How does a nanobody hold on to a surface that mixes oily side chains with charges? This site on a CoA-binding domain-containing protein from Chloroflexota has aromatic rings and a proline among lysines and acidic residues. A binder has to cover the nonpolar parts while leaving the polar ones a partner or access to water.

Target sequence: MSKIKELVETPHTFAVVGVSQDKSKYGYELFEVLTKHGHTVMPVNPKYNNIEDCACYPSLAALPKVPDAVISAISPAAAEQLAETCADLHMPVLWMPPGTDSAEAIEVCKQKNLHAIYDICPVFVLKLPRERWTELP

Starting nanobody: QVQLQESGGGLVEAGGSLRLSCLGSGLISSFSITGWFRQAPGKEREFVASITSRTGRINYADSVKGRFTISRDNAKNTVYLQMSSLKPEDTAVYYCAGLDKDLNFVWGQGTQVTVSS

A model of the two together, with the target as the first chain:
């Protein structure tokens, strides 16, 4: 069973790094799509205290529990450090959608045995018919 | 914000073909991922196809796999959706969408495709 299918087929908890209150931004779209599909989102952005009615945390270290996956909505320039942080905090999965990954971050995941998902967009995946999620990496 | 504009929609008989185009107001190659969605009357917008810029990874919704082909032509700054073996169930407004370099999720205005029986 693919890790993506596992994470999206039933309710799971995601930390989304880079969620903003700006509804035009990818981080907000991730928050909304995941919530609409029955998942729990813990937004992470030191700029905000809340996203809608949901508490927003200043860092991954401040989260009240370990999420099932961390999803990046920040630039590739920050990806290596995010991967290092996820590895240090023993996060089970780091998901870096297209436009958020870097070769350096992918290498950190490999070296630290952190499961990496990249080059696949959760927004696109969650809008696929459910019976076809098994065809994803 | 970079804008996306679809074209190529229209009326076509079942079994027919149509090619949609998505043109960007800026370089479409700067989008990390570009794709097509569609929305039939009274239904939610659903994913159709996508292509990533870095690796060229392509994904299709099951309902269109084998009938539709997404492609990118960087010289023409355009992403295409070639639709074949069209069915009345394919009738929808088709939207181009993508993720730009500043992590804005961008939608086009849509183009109507109507498949008559």
């Amino acid at each position: 069973m693919s890790k993506i299918k596992e994470l999206v087929e039933t309710p799971h908890t995601f930390a989304v790094v880079g969620v903003s209150q700006d509804k035009s931004k990818y981080g907000y779209e991730l928050f909304e799509v995941l919530t609409k599909h029955g998942h729990t989102v813990m937004p992470v952005n030191p700029k905000y205290n809340n996203i809608e009615d949901c508490a927003c945390y200043p860092s991954l270290a401040a989260l009240p529990k370990v999420p099932d996956a961390v999803i990046s909505a920040i630039s590739p320039a920050a990806a290596e450090q995010l991967a290092e942080t996820c590895a240090d905090l023993h996060m089970p999965v780091l998901w870096m959608p297209p436009g958020t990954d870097s070769a350096e971050a992918i290498e950190v995941c490999k070296q630290k045995n952190l499961h990496a998902i990249y080059d696949i967009c959760p927004v696109f995946v969650l809008k696929l018919p459910r019976e076809r999620w098994t065809e994803l990496p | 914000q970079v804008q996306l504009q679809e074209s190529g929609g229209g009326l076509v008989e079942a079994g027919g073909s149509l090619r949609l185009s998505c043109l960007g107001s800026g370089l479409i190659s700067s989008f990390s991922i570009t794709g097509w969605f569609r929305q039939a009357p009274g239904k939610e917008r659903e994913f159709v196809a996508s292509i990533t810029s870095r690796t060229g990874r392509i994904n299709y919704a099951d309902s269109v796999k084998g009938r539709f082909t997404i492609s990118r032509d960087n010289a023409k700054n355009t992403v295409y959706l070639q639709m074949s073996s069209l069915k009345p169930e394919d009738t929808a407004v088709y939207y181009c969408a993508g993720l730009d370099k500043d992590l804005n999720f961008v939608w086009g205005q849509g183009t109507q495709v109507t498949v008559s029986s």

All structures and effects here are computed by a model, not measured. Numbering runs sequentially along each chain, with no antibody scheme. Each variant is built on the baseline, the best design so far.

Initially, the binder's CDR1 loop lies against target P98, CDR2 faces D119, and CDR3 meets S24 through Y26. Framework residues help cover target F124.

## Moving a CDR3 charge

What happens with D102G and N104D? Predicted affinity falls. Binder D102 hydrogen-bonds through its backbone to target K25, while N104 only grazes S24 and K25. Glycine could keep that bond but may loosen the loop. The variant has no reliable pose, so the explanation stays tentative.

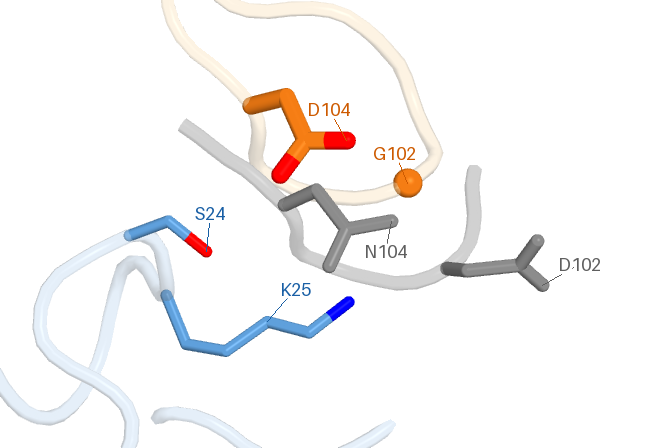
N104D and D102G near target S24 and K25, with old side chains gray, new ones orange and target residues blue. The close-ups each come from a single predicted structure, whose polar contacts are dashed; the text goes by what most predictions agree on, which may be fewer bonds.

## Three neighbors in CDR3

How do L103K, N104S and F105L fare together? Predicted affinity drops sharply. Binder L103 rests against target A73, I74 and T100, and F105 against Y26, V123 and F124. The model cannot place the variant confidently, but adding a charge and removing a ring could both disrupt this packing.

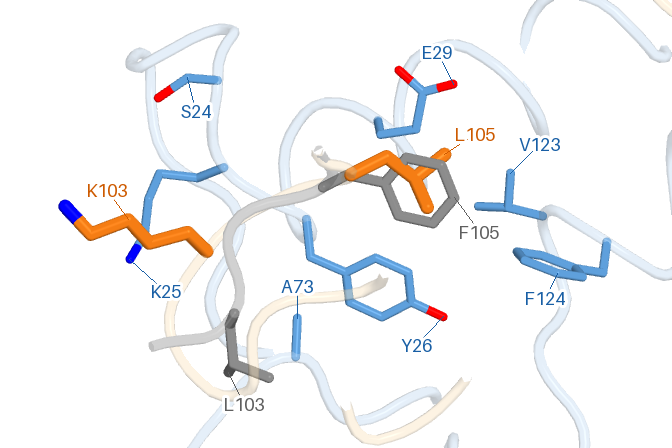
L103K and F105L, overlaid on the baseline pose, near target Y26, A73, V123 and F124.

## Smaller side chains

What about I33V, N104S and F105L? The variant is expected to be a weaker binder. Binder I33 touches target P98 and F124, so two of these swaps trim side chains around F124. Thinner coverage is a plausible cause, though no dependable pose confirms it.

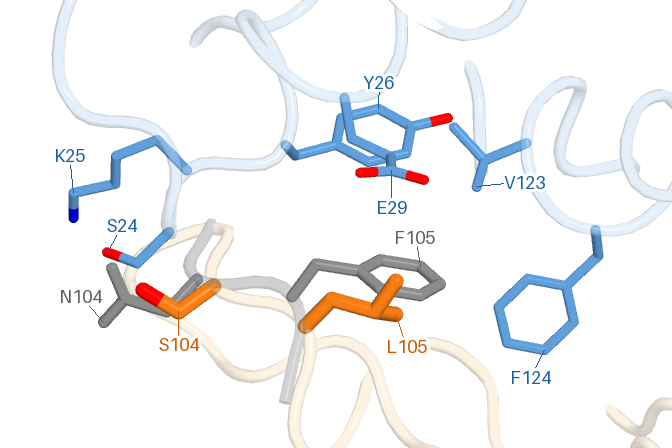
F105L and N104S beside target S24, K25, Y26 and F124.

## Isoleucine in CDR1

What does T34I do alone? Predicted affinity rises, and I34 joins the baseline. Binder T34 has no consistent target contact, and isoleucine only brushes F124. Elsewhere, binder F105 gains contact with target E29 and binder D62 moves away from the like-charged E131, while the E44 salt bridge to target K36 and the L103 contact with target A73 disappear. The benefit may be indirect, perhaps through better packing within the nanobody.

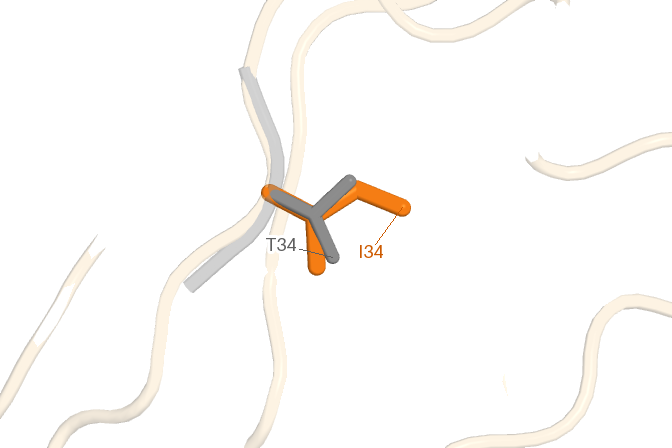
T34I, with no target residue close enough to be drawn.

## Prolines in the loops

Where do I33P, R57K and F105P lead? To a much weaker predicted binder, with an uncertain pose. Lysine keeps the charge that binder R57 pairs with target D119. Proline, however, constrains the backbone and lacks an amide hydrogen, which could disturb the main-chain bond between binder F105 and target S24. Both prolines also replace side chains touching target F124.

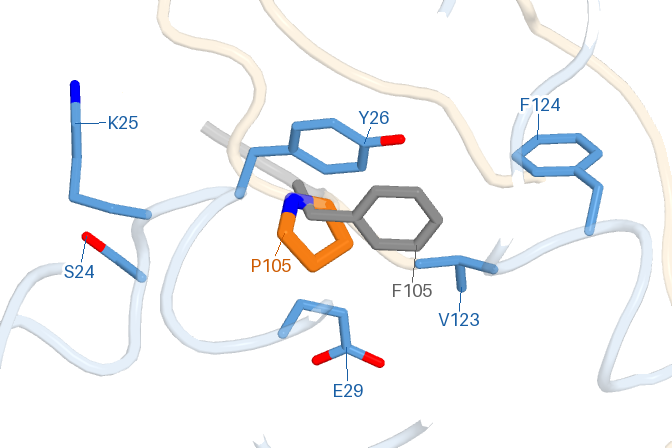
F105P, overlaid on the baseline pose, near target S24, Y26, V123 and F124.

## A more polar combination

How does the baseline respond to S32N, I34T and N104D? Predicted affinity falls steeply, and the model settles on no clear pose. Binder S32 sits against target P98 and hydrogen-bonds to its backbone, where asparagine may be too bulky. The variant also undoes the helpful T34I and charges position 104, so the causes cannot be separated.

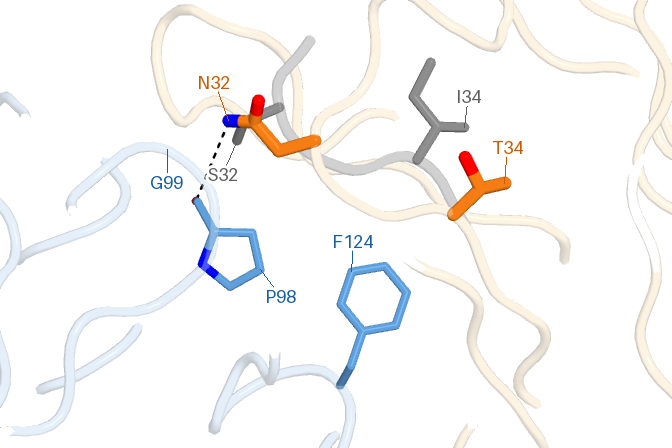
S32N and I34T near target P98, G99 and F124.

## Trimming CDR1 and CDR3

What comes of S32A, L99V and D100T? This is expected to be a stronger binder, and all three swaps carry forward. Binder A32 still touches target P98, although serine's hydrogen bond is gone. V99 keeps leucine's contact with target Y26, and position 100 has no regular contact before or after. Binder L103 gains packing against target Y26, G99 and T100, suggesting that CDR3 seats better, though no single swap can take the credit.

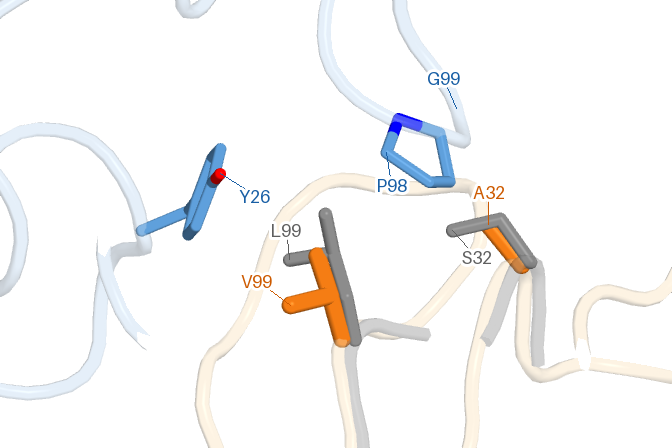
S32A and L99V near target Y26, P98 and G99.

## Lysine and two rings

What if T52K, D102W and L103H arrive together? Predicted affinity plunges. Binder T52 touches target P98 and hydrogen-bonds to D119. Lysine might pair with that acid but could be too long, and histidine puts a polar ring in leucine's niche beside target Y26 and I74. Without a trustworthy pose, these remain guesses.

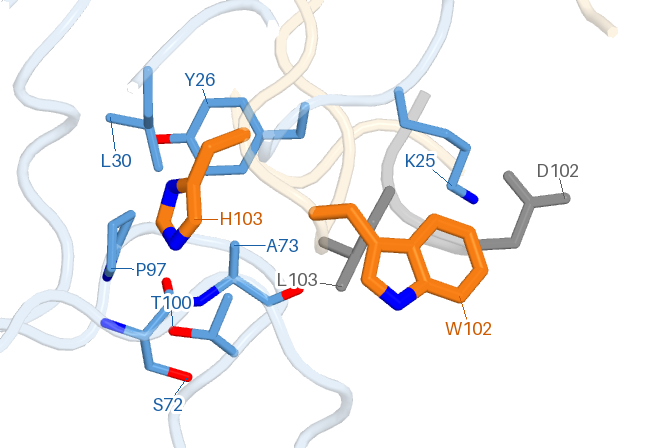
L103H and D102W, overlaid on the baseline pose, near target K25, Y26, A73 and T100.

## Two aliphatic replacements

How do T52I and F105L compare with the baseline? The pair is expected to bind far more weakly. Binder L105 keeps the backbone bond to target S24 and the contact with E29, but loses Y26, V123 and F124. I52 still touches target P98 and D119 without threonine's hydrogen bond, and binder T55 and R57 lose contacts with D119. Both loops give something up.

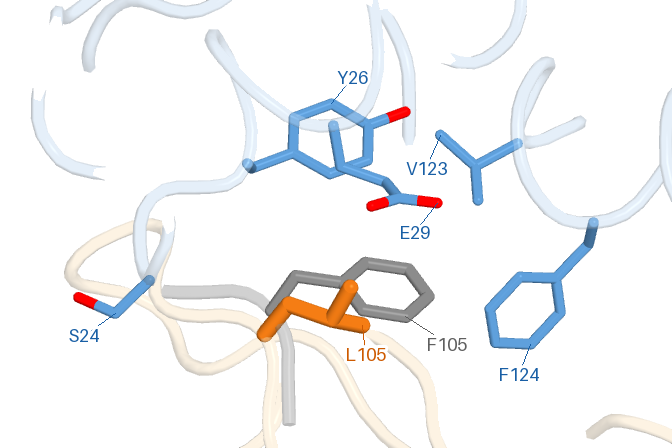
F105L near target S24, Y26, E29, V123 and F124.

## One larger, one smaller

What follows from A32F and R57A? A large fall in predicted affinity, with no convincing pose. Phenylalanine may crowd target P98, where binder A32 fits. Alanine at 57 can supply neither arginine's salt bridge to target D119 nor, probably, its reach to I120.

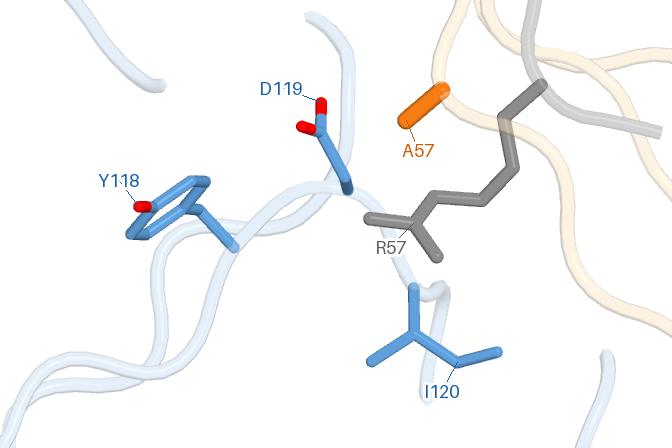
R57A beside target Y118, D119 and I120.

## Tyrosine in CDR3

What is the effect of L103Y alone? The variant is expected to be a far weaker binder. Binder L103 nestles among target Y26, I74, G99 and T100, with backbone bonds to K25 and Y26. Tyrosine yields no reliable pose. A niche suited to a compact, nonpolar side chain would explain this and fit the lysine and histidine variants too.

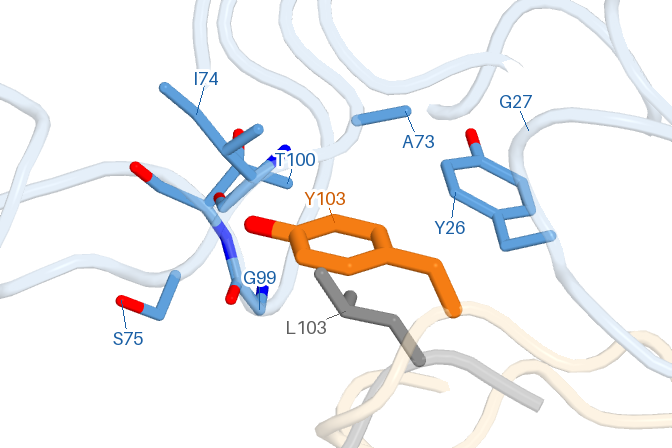
L103Y, overlaid on the baseline pose, near target Y26, I74, G99 and T100.

## Revisiting CDR3

How about V99L, T100D and F105L? Predicted affinity declines sharply. The first two restore starting residues with no change in their own contacts, while binder L105 again loses target Y26, V123 and F124. Binder L103 picks up target A73, but hydrogen bonds from binder F47 to K127 and T52 to D119 vanish, as does E46's contact with target P129. The missing ring is a likely contributor, though it is not isolated here.

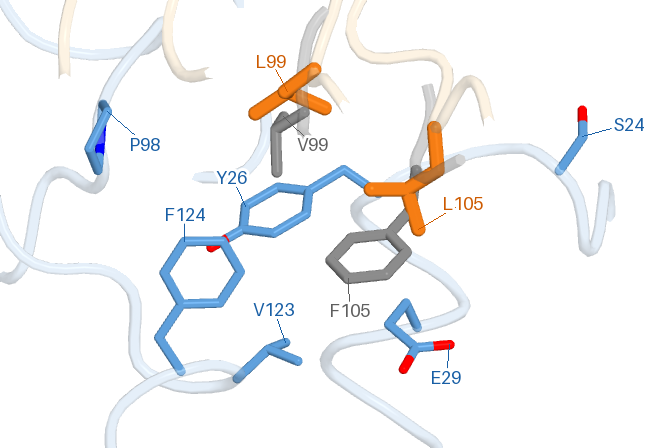
F105L and V99L near target Y26, P98, V123 and F124.

## Shifting the charge

What do T55K and D102Y bring? A much lower predicted affinity. Binder T55 hydrogen-bonds to target D119, and a long lysine may not reproduce that close fit despite its complementary charge. Tyrosine adds bulk where binder D102 bonds through its backbone to target K25. The pose is too uncertain to test either idea.

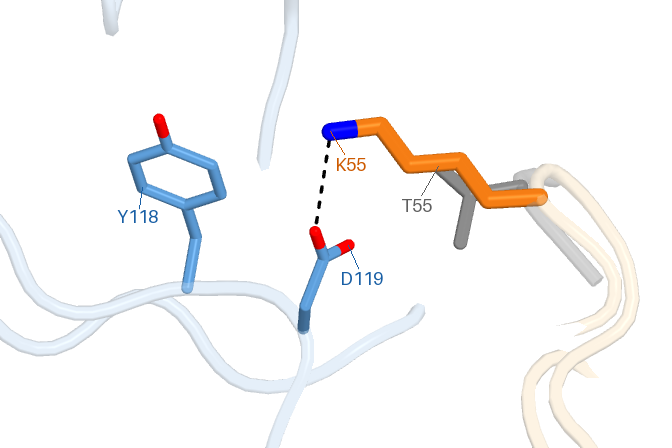
T55K near target Y118 and D119.

## Two CDR2 threonines

What happens with T52V and T55S? Predicted affinity rises, making this the baseline. Binder V52 keeps its packing on target P98 and D119 but gives up the hydrogen bond. S55 does the reverse, keeping its bond to D119 with less packing. Valine matches threonine's size, so it may suit the proline while leaving room that isoleucine would take up. The contacts alone do not explain the gain.

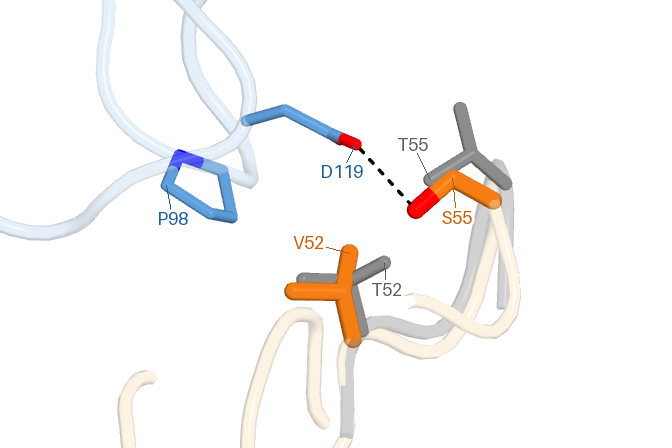
T52V and T55S beside target P98 and D119.

## Glutamates and tryptophan

How does I34E fare with D102E and F105W? This variant is expected to bind much more weakly. Yet its contacts look unchanged: binder E34 brushes target F124, E102 bonds to K25, and W105 keeps phenylalanine's partners. They offer no explanation, though a charge at 34 or a larger ring at 105 could carry a hidden cost.

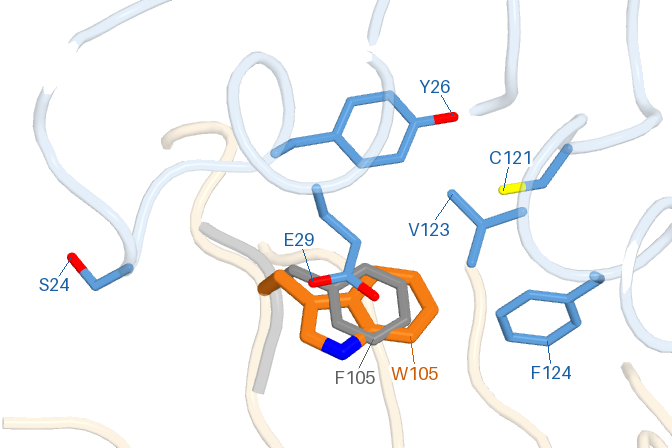
F105W near target S24, Y26, E29, V123 and F124.

## The resulting design

The best design overall carries S32A, T34I, T52V, T55S, L99V and D100T. Its predicted affinity is far above the starting nanobody's, with moderate confidence in the modelled interface.

Final nanobody: QVQLQESGGGLVEAGGSLRLSCLGSGLISSFAIIGWFRQAPGKEREFVASIVSRSGRINYADSVKGRFTISRDNAKNTVYLQMSSLKPEDTAVYYCAGVTKDLNFVWGQGTQVTVSS

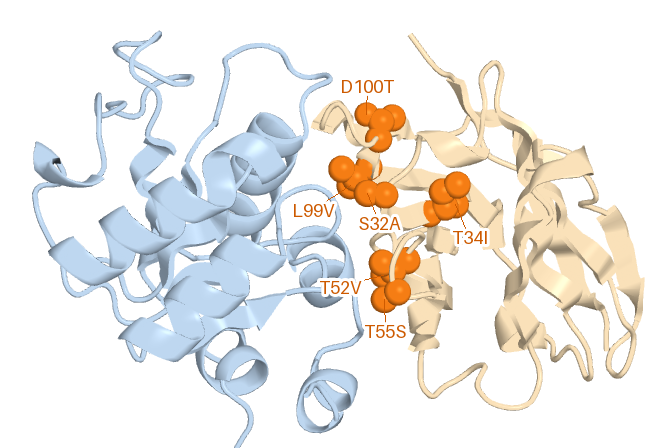
The final complex, with the target pale blue, the binder pale orange and side chains that differ from the start as orange spheres.

## What this target wants

The predictions favor nonpolar cover for target Y26 and F124. Binder F105 spans both, I33, F37 and F47 surround F124, and V99 and L103 meet Y26. Leucine at 103 and phenylalanine at 105 also make backbone bonds to the target's S24–Y26 stretch, and every variant replacing either has lower predicted affinity. Isoleucine is preferred to threonine at binder position 34.

Near target P98, the predictions favor small side chains such as binder A32 and V52, with a short hydroxyl at 55 for target D119. Binder R57 ends up against target I120 and P137, while binder R54, D62 and K65 form salt bridges with target D101, R132 and E135, respectively.

The clearest thing to avoid is tyrosine at 103. Losing the ring at 105, adding prolines, and putting bulky or charged residues in snug positions also look unfavorable in the predictions, though that evidence comes from combined swaps.